The target is a DUF4259 domain-containing protein from Corynebacterium, or possibly one domain of it: MGAWDDAILTEEVNVDFLDEISELDTQDILEALEDACLLVVNQDNATEDEHLNGQAAATIAAIMFGAPYSAGQVLENYPFIRELVGEGSEALRGAAAQVLEEADVEYDLEAYLEALN

The starting binder is an antibody Fv with a heavy and a light chain: VH: QVQLVESGGGVVRPGRSLRLSCAASGFTVSDYNMNWVRQAPGKGLEWVAYIRSEPDFIYYRDSVKGRFTISRDDSKNTLYLQMNSLRTEDTAVYYCAREEEFEVLEYGDRYTIAVWGLGTTVTVSS VL: DIVMTQSPLSLSVTPGEPASISCRSSQSEPPWMYLTKLDWYLQKPGHSPQLLIYLVSNRYSGVPDRFSGSGSGTEYTLKISRVEAEDVGVYYCMQSRFIPRTFGQGTKLEIK

Modelled complex:
Amino acid sequence: MGAWDDAILTEEVNVDFLDEISELDTQDILEALEDACLLVVNQDNATEDEHLNGQAAATIAAIMFGAPYSAGQVLENYPFIRELVGEGSEALRGAAAQVLEEADVEYDLEAYLEALN
Amino acid sequence: QVQLVESGGGVVRPGRSLRLSCAASGFTVSDYNMNWVRQAPGKGLEWVAYIRSEPDFIYYRDSVKGRFTISRDDSKNTLYLQMNSLRTEDTAVYYCAREEEFEVLEYGDRYTIAVWGLGTTVTVSS
Amino acid sequence: DIVMTQSPLSLSVTPGEPASISCRSSQSEPPWMYLTKLDWYLQKPGHSPQLLIYLVSNRYSGVPDRFSGSGSGTEYTLKISRVEAEDVGVYYCMQSRFIPRTFGQGTKLEIK
């Protein structure tokens, strides 16, 4: 079992997600991350792909707020993520925390949750 | 009493330049995302450019990129649109517009154009 | 560019009757989009545009509750439950998720 950030950010559906949002301006990228989290938080019937997108967005948000990362290849492929560090809103922080708190995964997410707290 | 007043429009020949000004009152222009939107005579609305509250995030429609420059002057509380190499298809009323931030569902703040200026007319003709 | 297509382009309504204007996007919402950046504006004759509805269905401050917005995917609708004389003008939808931001071509509302 590898590191969480590498696992979630390299899922095929999340590579598609990162590719799509990388073409937006910074404010719209931040809104997209929040949107992906809100889909999970506010819908009882979110699809598996929506859950995966939400978990990726929440993980990026945690990294933006200081969580450790080990997905070096992903961060090299998506340099916009480095530009987001320090730019997250309290709204994104809260939505991301809820997504990761509710995630049913076999990884220990404590470092990410602490960064969002 | 938020207000936007555009000026600097006029009649010019193709290839010439104009600088539009948008004087803001009731708020600090550098704190808000600002847009230019134009409307050709008898036609619909066309977005031209915007500048985010951080100046590093400026975007233009393709047809004006390289010819138009959006900017702010904080000391005068004024937004500008420098229009170079004007073409007849640039003939329009130009509106300055401010975005407002809306809190939606407690999680999200979103931005939408909400406050519009009075417009200033630019006519490019031979 | 995302093309926003409005229908009808012109609408003539008896006062007190309902009106409905549709707006169709050339592109589906991305699967990650929760808050769709689709807004509605009214431009009264001789005036600047004014915001009516933001993010599909939220009325801007001061907009009467006879205006409502709905939709998802590629299809969005503005409804006026009872048209009044002051509602005359041209209605535009706008998407602002993708660059360039784009407006529909406009729907002119007139009173019969």
């Amino acid at each position: 079992m590898g590191a969480w950030d590498d696992a979630i950010l390299t899922e095929e559906v999340n590579v598609d997600f990162l590719d799509e949002i990388s073409e937006l301006d910074t404010q719209d990228i931040l809104e997209a991350l929040e949107d992906a989290c809100l889909l999970v938080v506010n819908q009882d019937n979110a699809t598996e792909d929506e859950h995966l997108n939400g978990q990726a967005a929440a993980t990026i948000a945690a990294i933006m707020f200081g969580a450790p990362y080990s997905a070096g290849q992903v961060l090299e492929n998506y340099p916009f993520i480095r530009e987001l560090v320090g730019e997250g809103s309290e709204a994104l922080r809260g939505a991301a925390a809820q997504v990761l708190e509710e995630a049913d995964v076999e990884y220990d997410l404590e470092a990410y949750l602490e960064a969002l707290n | 009493q938020v207000q936007l007043v555009e000026s600097g429009g006029g009649v010019v020949r193709p290839g010439r330049s104009l600088r539009l000004s948008c004087a803001a009152s009731g708020f600090t222009v550098s704190d808000y995302n600002m847009n230019w939107v134009r409307q050709a005579p008898g036609k619909g609305l066309e977005w031209v450019a915007y500048i985010r509250s951080e100046p590093d995030f400026i975007y233009y429609r393709d047809s004006v990129k390289g010819r138009f420059t959006i900017s702010r002057d904080d000391s005068k509380n004024t937004l500008y649109l420098q229009m170079n190499s004007l073409r007849t298809e640039d003939t329009a009323v130009y509106y300055c517009a401010r975005e407002e931030e809306f809190e939606v569902l407690e999680y999200g703040d979103r931005y939408t154009i909400a406050v519009w200026g009075l417009g200033t007319t630019v006519t490019v003709s031979s | 560019d995302i093309v926003m297509t409005q229908s009808p382009l012109s609408l003539s309504v008896t006062p007190g009757e309902p009106a409905s204007i549709s707006c169709r996007s050339s592109q589906s919402e991305p699967p990650w989009m929760y808050l769709t950046k689709l807004d509605w504006y009214l431009q009264k004759p001789g005036h600047s545009p004014q915001l009516l509805i933001y993010l599909v269905s939220n009325r801007y401050s001061g907009v009467p509750d006879r205006f409502s917005g709905s939709g998802s995917g590629t299809e969005y609708t503005l409804k006026i439950s009872r048209v009044e004389a002051e509602d005359v003008g041209v209605y535009y939808c706008m998407q602002s998720r993708f660059i360039p931001r784009t407006f529909g071509q406009g729907t002119k509302l007139e009173i019969k």

Residues are numbered sequentially along each chain, not by an antibody scheme. All structures are computed, and each substitution's effect is inferred from those predictions rather than measured.

The site is largely helical and acidic. The target's Asp25, Asp28, Glu31, Glu34 and Asp35 form salt bridges with a basic set of binder residues: heavy Arg52 and Arg110, and light Lys37 and Arg97. Nearby, the target's nonpolar Phe17, Ile21, Leu38 and Leu39 meet CDR-L1, while CDR-H3 reaches Leu38 and Ala95.

## Heavy Phe57Leu

Heavy Phe57Leu, modelled against the target, gives a large loss in affinity relative to the start. The CDR-H2 phenylalanine rests against target Thr26, and with leucine the binder cannot be placed reliably. A flat ring may cover this surface better than a branched side chain. Phe57 stays.

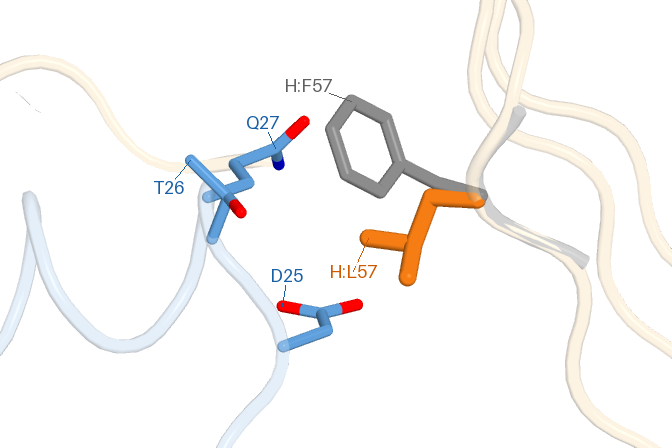
Heavy Phe57Leu is overlaid on the earlier pose near target Asp25, Thr26 and Gln27, with the old side chain gray, the new one orange and target residues blue. These views use one predicted model apiece and draw its polar contacts as dashes; the description keeps to bonds found in a majority of the models.

## Heavy Gly108Tyr

For the heavy Gly108Tyr mutant, predicted affinity improves. The CDR-H3 glycine offers only a backbone hydrogen bond to target Glu34. Tyrosine instead lies against target Glu34, Leu38 and Ala91 and hydrogen-bonds to the Ala91 backbone, so it probably helps by bridging these helical segments.

Other shifts may contribute: light Pro31 gains contact with target Asp49 and Glu50, and light Trp32 with target Asn53, while heavy Tyr107 leaves target Leu38. The substitution is carried forward.

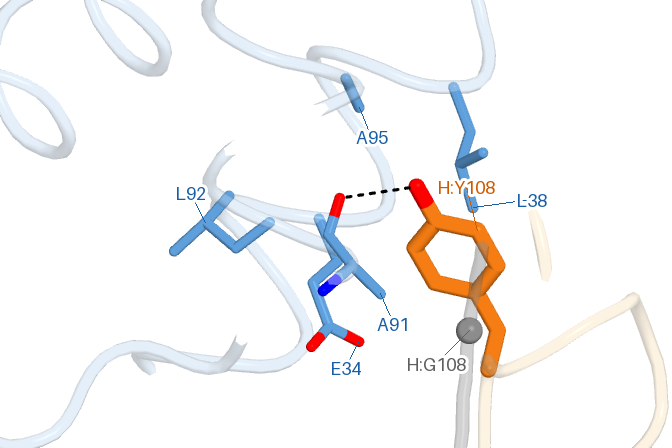
Heavy Gly108Tyr is shown with target Glu34, Leu38, Ala91, Leu92 and Ala95.

## Heavy Leu105Ile

Applied to the best design so far, heavy Leu105Ile is predicted to be roughly neutral for binding. Either side chain at this CDR-H3 position only grazes target Leu38 and Asn42. Such loose contact apparently tolerates a change in branching when size and hydrophobicity are preserved. Leu105 is retained.

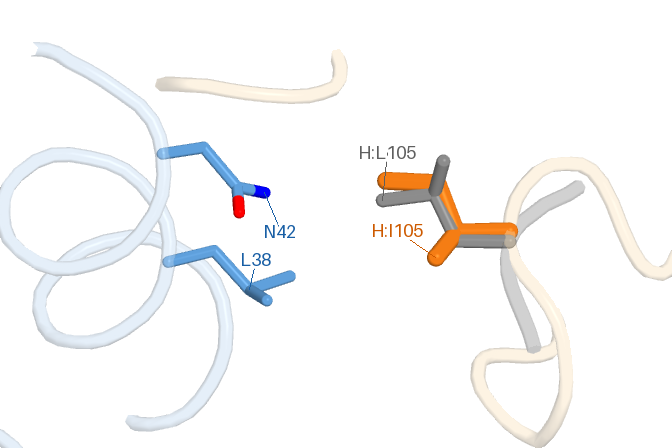
Heavy Leu105Ile is shown beside target Leu38 and Asn42.

## Light Leu35Asp

Light Leu35Asp sharply decreases predicted affinity relative to the best design so far. The CDR-L1 leucine hydrogen-bonds through its backbone to target Asp35, whereas the mutant yields no dependable binding geometry. The likely difficulty is a new carboxylate beside that acidic target residue. Leucine stays.

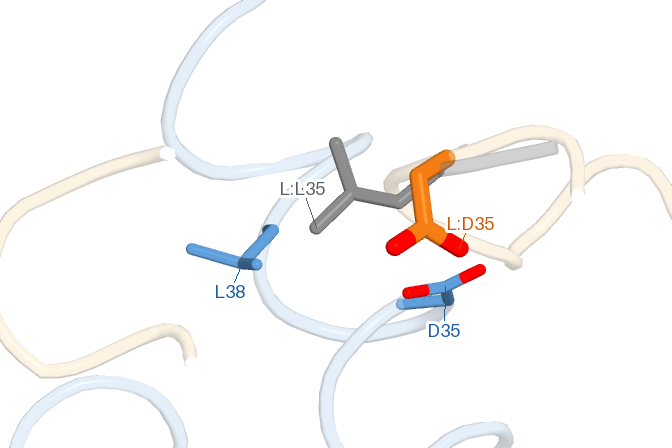
Light Leu35Asp is overlaid on the earlier pose beside target Asp35 and Leu38.

## Heavy Asp109Tyr

With heavy Asp109Tyr in place, the binder is predicted to outbind the best design so far by a wide margin. Both old and new CDR-H3 residues merely brush target Glu31, so the contacts do not explain the gain. Removing a negative charge near an acidic surface could help, as could a change in the loop's preferred shape. Tyr109 is carried forward with Tyr108.

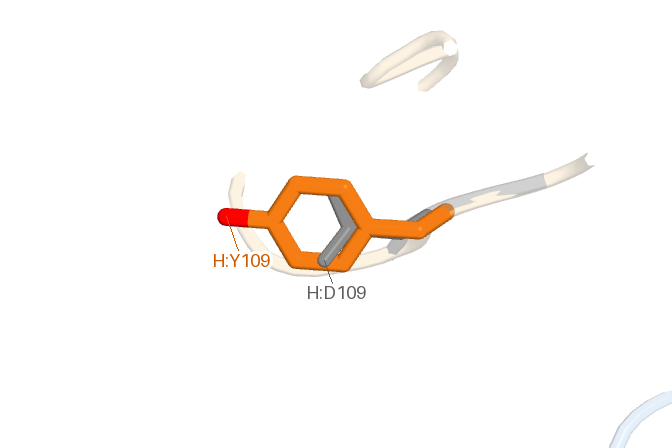
Heavy Asp109Tyr is shown with no target residue close enough to be drawn.

## Light Glu29Lys

Light Glu29Lys brings a computed gain in affinity. The CDR-L1 glutamate has no consistent target contact, while lysine comes just within reach of target Leu39 and Glu50. Light Arg97 also moves its salt bridge from target Asp35 to Asp28. With so little direct contact, the benefit plausibly comes from a better charge match to the acidic site. Lys29 is kept.

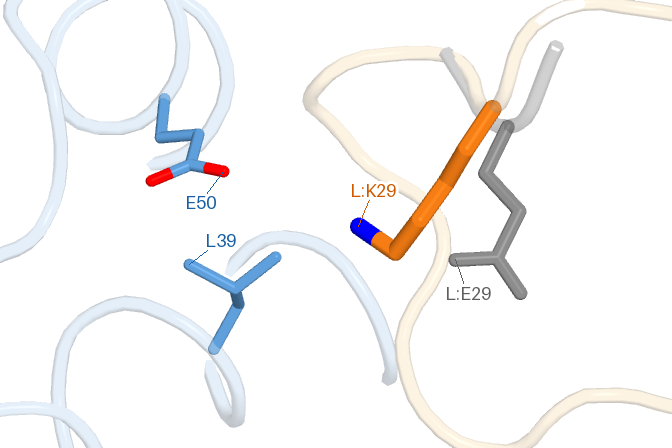
Light Glu29Lys is shown with target Leu39 and Glu50.

## Light Trp32Thr

For the light Trp32Thr mutant, predicted affinity declines steeply. This CDR-L1 tryptophan nestles among target Phe17, Glu20, Ile21, Ala32, Ala36 and Asn53. It also hydrogen-bonds to Glu20 and shares a backbone-to-backbone hydrogen bond with Ala36. With threonine, the bound arrangement becomes uncertain, probably because so small a side chain cannot fill the indole's space. Trp32 stays.

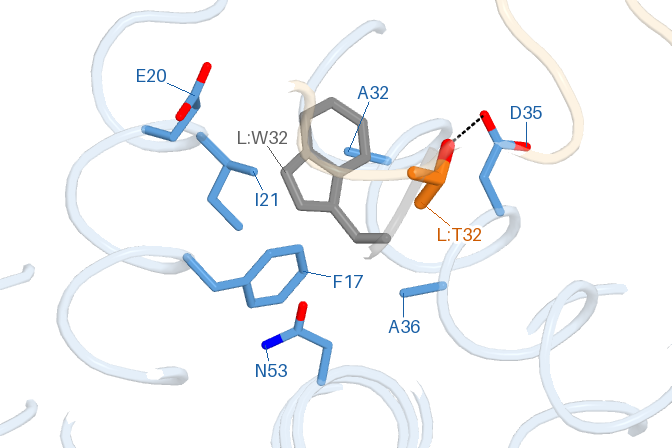
Light Trp32Thr is shown among target Phe17, Glu20, Ile21, Ala32, Asp35, Ala36 and Asn53.

## Light Leu35His

Light Leu35His is predicted to be about neutral for binding. Histidine preserves the backbone hydrogen bond to target Asp35 and adds a side-chain bond to it, but gives up leucine's packing against target Leu38. The exchange may roughly balance. It also suggests that aspartate's problem here is charge more than polarity. Leucine is retained.

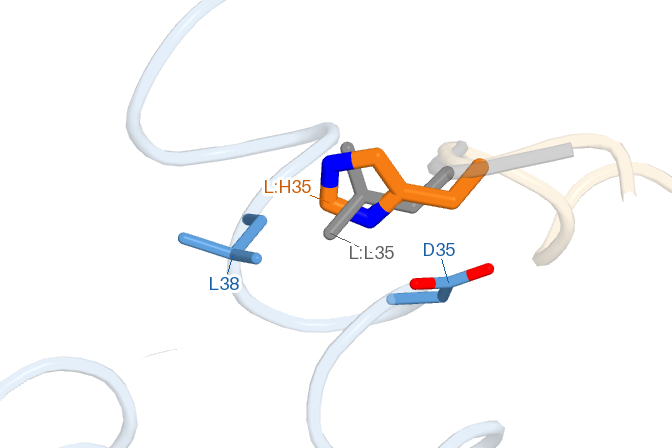
Light Leu35His is shown beside target Asp35 and Leu38.

## Light Tyr34Pro

Light Tyr34Pro leaves expected affinity far below that of the best design so far. The CDR-L1 tyrosine lies along target Asp35, Leu38, Leu39 and Asn42, hydrogen-bonding to Asn42 and, through its backbone, to Asp35. The mutant has no trustworthy placement. Proline removes the aromatic ring and the backbone NH and constrains the loop, any of which could matter. It is not kept.

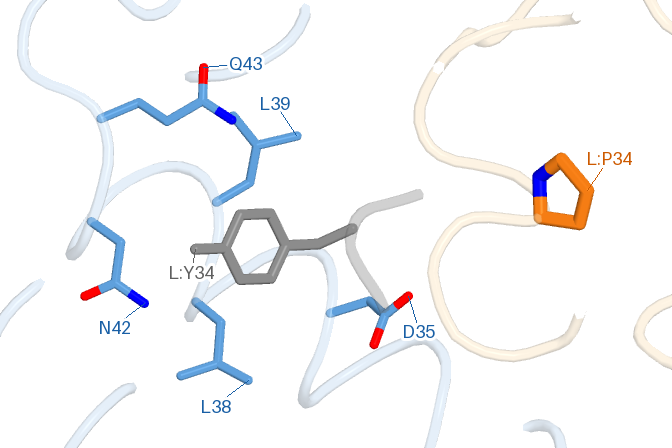
Light Tyr34Pro is overlaid on the earlier pose with target Asp35, Leu38, Leu39, Asn42 and Gln43.

## Light Trp32Lys

With light Trp32Lys in place, the binder is predicted to fall well short of the best design so far. No convincing complex emerges to replace tryptophan's packing and hydrogen bonds. Lysine could in principle pair with target Glu20, but a flexible, charged chain seems ill suited to the surface around target Phe17 and Ile21. As with threonine, the missing indole is the likely cost, and Trp32 remains.

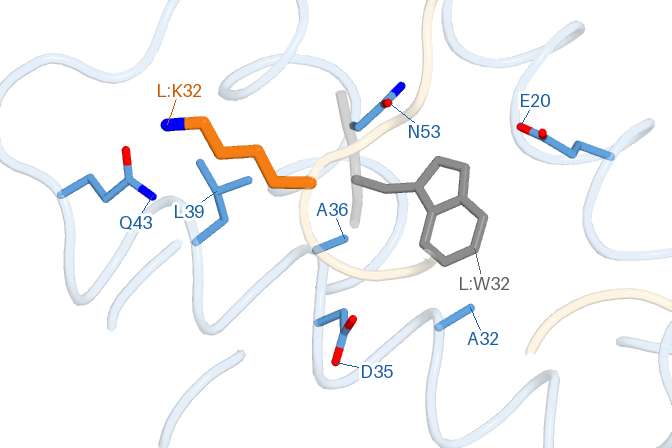
Light Trp32Lys is overlaid on the earlier pose near target residues including Glu20, Ala32, Ala36 and Asn53.

## Light Met33His

Light Met33His, modelled against the target, gives a large loss in affinity. Methionine only skims target Asp35 and Leu39, and the mutant's position is unresolved, so the contacts offer little explanation. Sitting between light Trp32 and Tyr34, methionine may help shape the loop that presents them. It is retained.

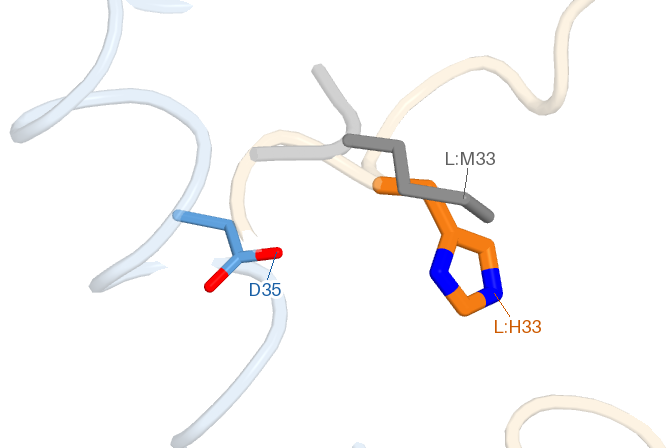
Light Met33His is overlaid on the earlier pose beside target Asp35.

## Heavy Tyr108Lys

For the heavy Tyr108Lys mutant, predicted affinity drops sharply. Lysine still meets target Leu38 and Ala91 but loses tyrosine's contact with Glu34 and its hydrogen bond to the Ala91 backbone. Heavy Leu105 also loses its packing against target Leu38, and heavy Arg110 its salt bridge and hydrogen bond to target Glu31, although heavy Arg52 gains a hydrogen bond to target Gln27.

Tyrosine outranks both glycine and lysine, suggesting that its ring and hydroxyl matter more here than positive charge. Tyr108 stays.

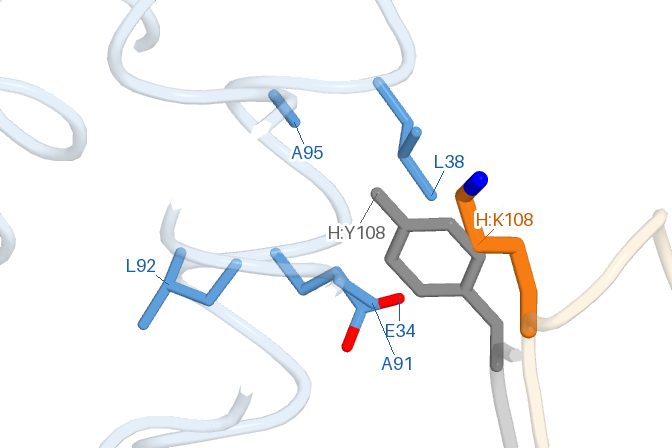
Heavy Tyr108Lys is shown with target Glu34, Leu38, Ala91, Leu92 and Ala95.

## Light Tyr34His

Light Tyr34His is predicted to be highly detrimental to binding. Unlike proline, histidine preserves an aromatic ring and the backbone NH, yet this mutant also cannot be positioned with confidence. Its smaller, more polar ring may fail to cover target Leu38 and Leu39 while reaching Asn42, which points to a need for the tyrosine side chain itself. Tyr34 remains.

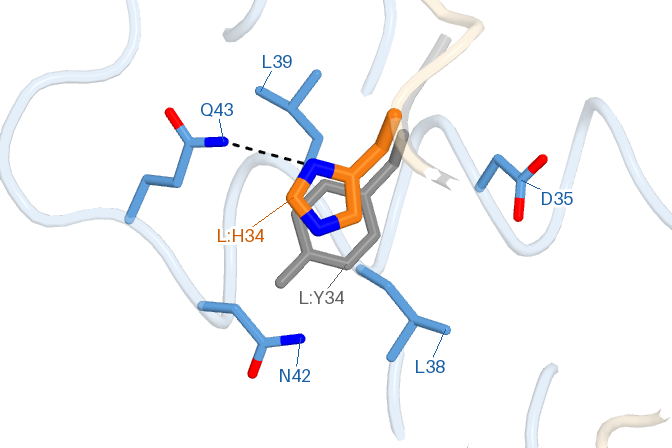
Light Tyr34His is overlaid on the earlier pose with target Asp35, Leu38, Leu39, Asn42 and Gln43.

## Light Lys37Ile

Light Lys37Ile greatly decreases computed affinity relative to the best design so far. The CDR-L1 lysine forms a salt bridge with target Glu31, and the mutant has no reliable bound structure. Isoleucine cannot make that bridge and probably leaves a nonpolar group facing carboxylates. Lys37 stays.

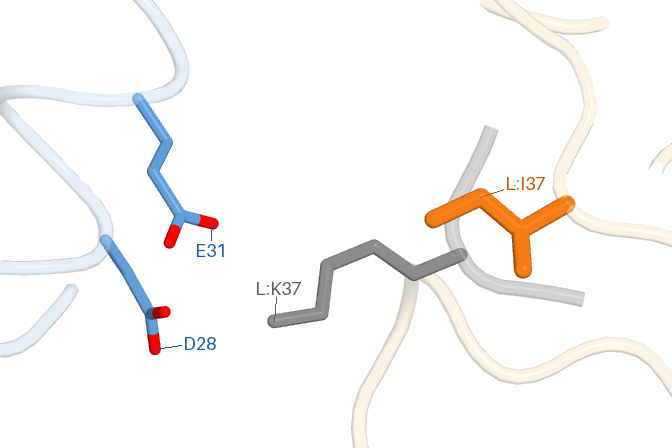
Light Lys37Ile is shown with target Asp28 and Glu31.

## The resulting design

The best design overall combines heavy Gly108Tyr, heavy Asp109Tyr and light Glu29Lys: VH: QVQLVESGGGVVRPGRSLRLSCAASGFTVSDYNMNWVRQAPGKGLEWVAYIRSEPDFIYYRDSVKGRFTISRDDSKNTLYLQMNSLRTEDTAVYYCAREEEFEVLEYYYRYTIAVWGLGTTVTVSS VL: DIVMTQSPLSLSVTPGEPASISCRSSQSKPPWMYLTKLDWYLQKPGHSPQLLIYLVSNRYSGVPDRFSGSGSGTEYTLKISRVEAEDVGVYYCMQSRFIPRTFGQGTKLEIK

It ranks far above the start in predicted binding, and its interface is modelled with confidence.

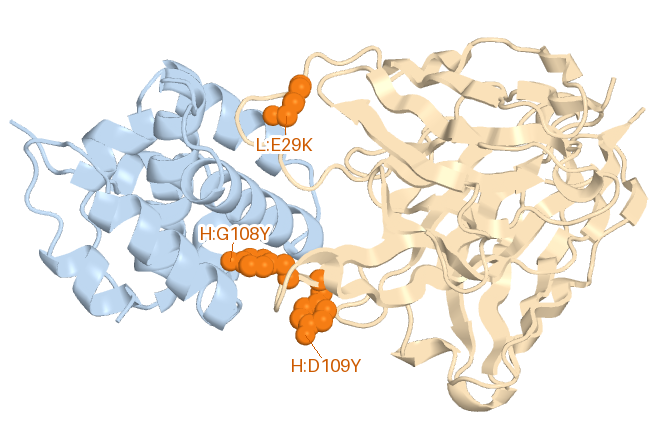
The whole final complex is shown with the target pale blue, the binder pale orange and the side chains that differ from the start as orange spheres.

The predictions favor large aromatic side chains at the main packing positions: light Trp32 against target Phe17 and Ile21, light Tyr34 along target Leu38 to Asn42, heavy Tyr108 between target Glu34 and Ala91, and heavy Phe57 at target Thr26. They also favor tyrosine at heavy 109 and methionine at light 33, despite little direct contact.

Around these, the acidic surface appears to suit lysine at light 29 and 37. Heavy Arg52, heavy Arg110 and light Arg97 supply further modelled salt bridges, though no mutant tests them. Isoleucine at heavy 105 and histidine at light 35 are tolerated without gain. The predictions argue against acidic residues at light 29, light 35 or heavy 109, against shrinking the aromatic anchors, and against trading light Trp32 or heavy Tyr108 for lysine simply because the target is acidic.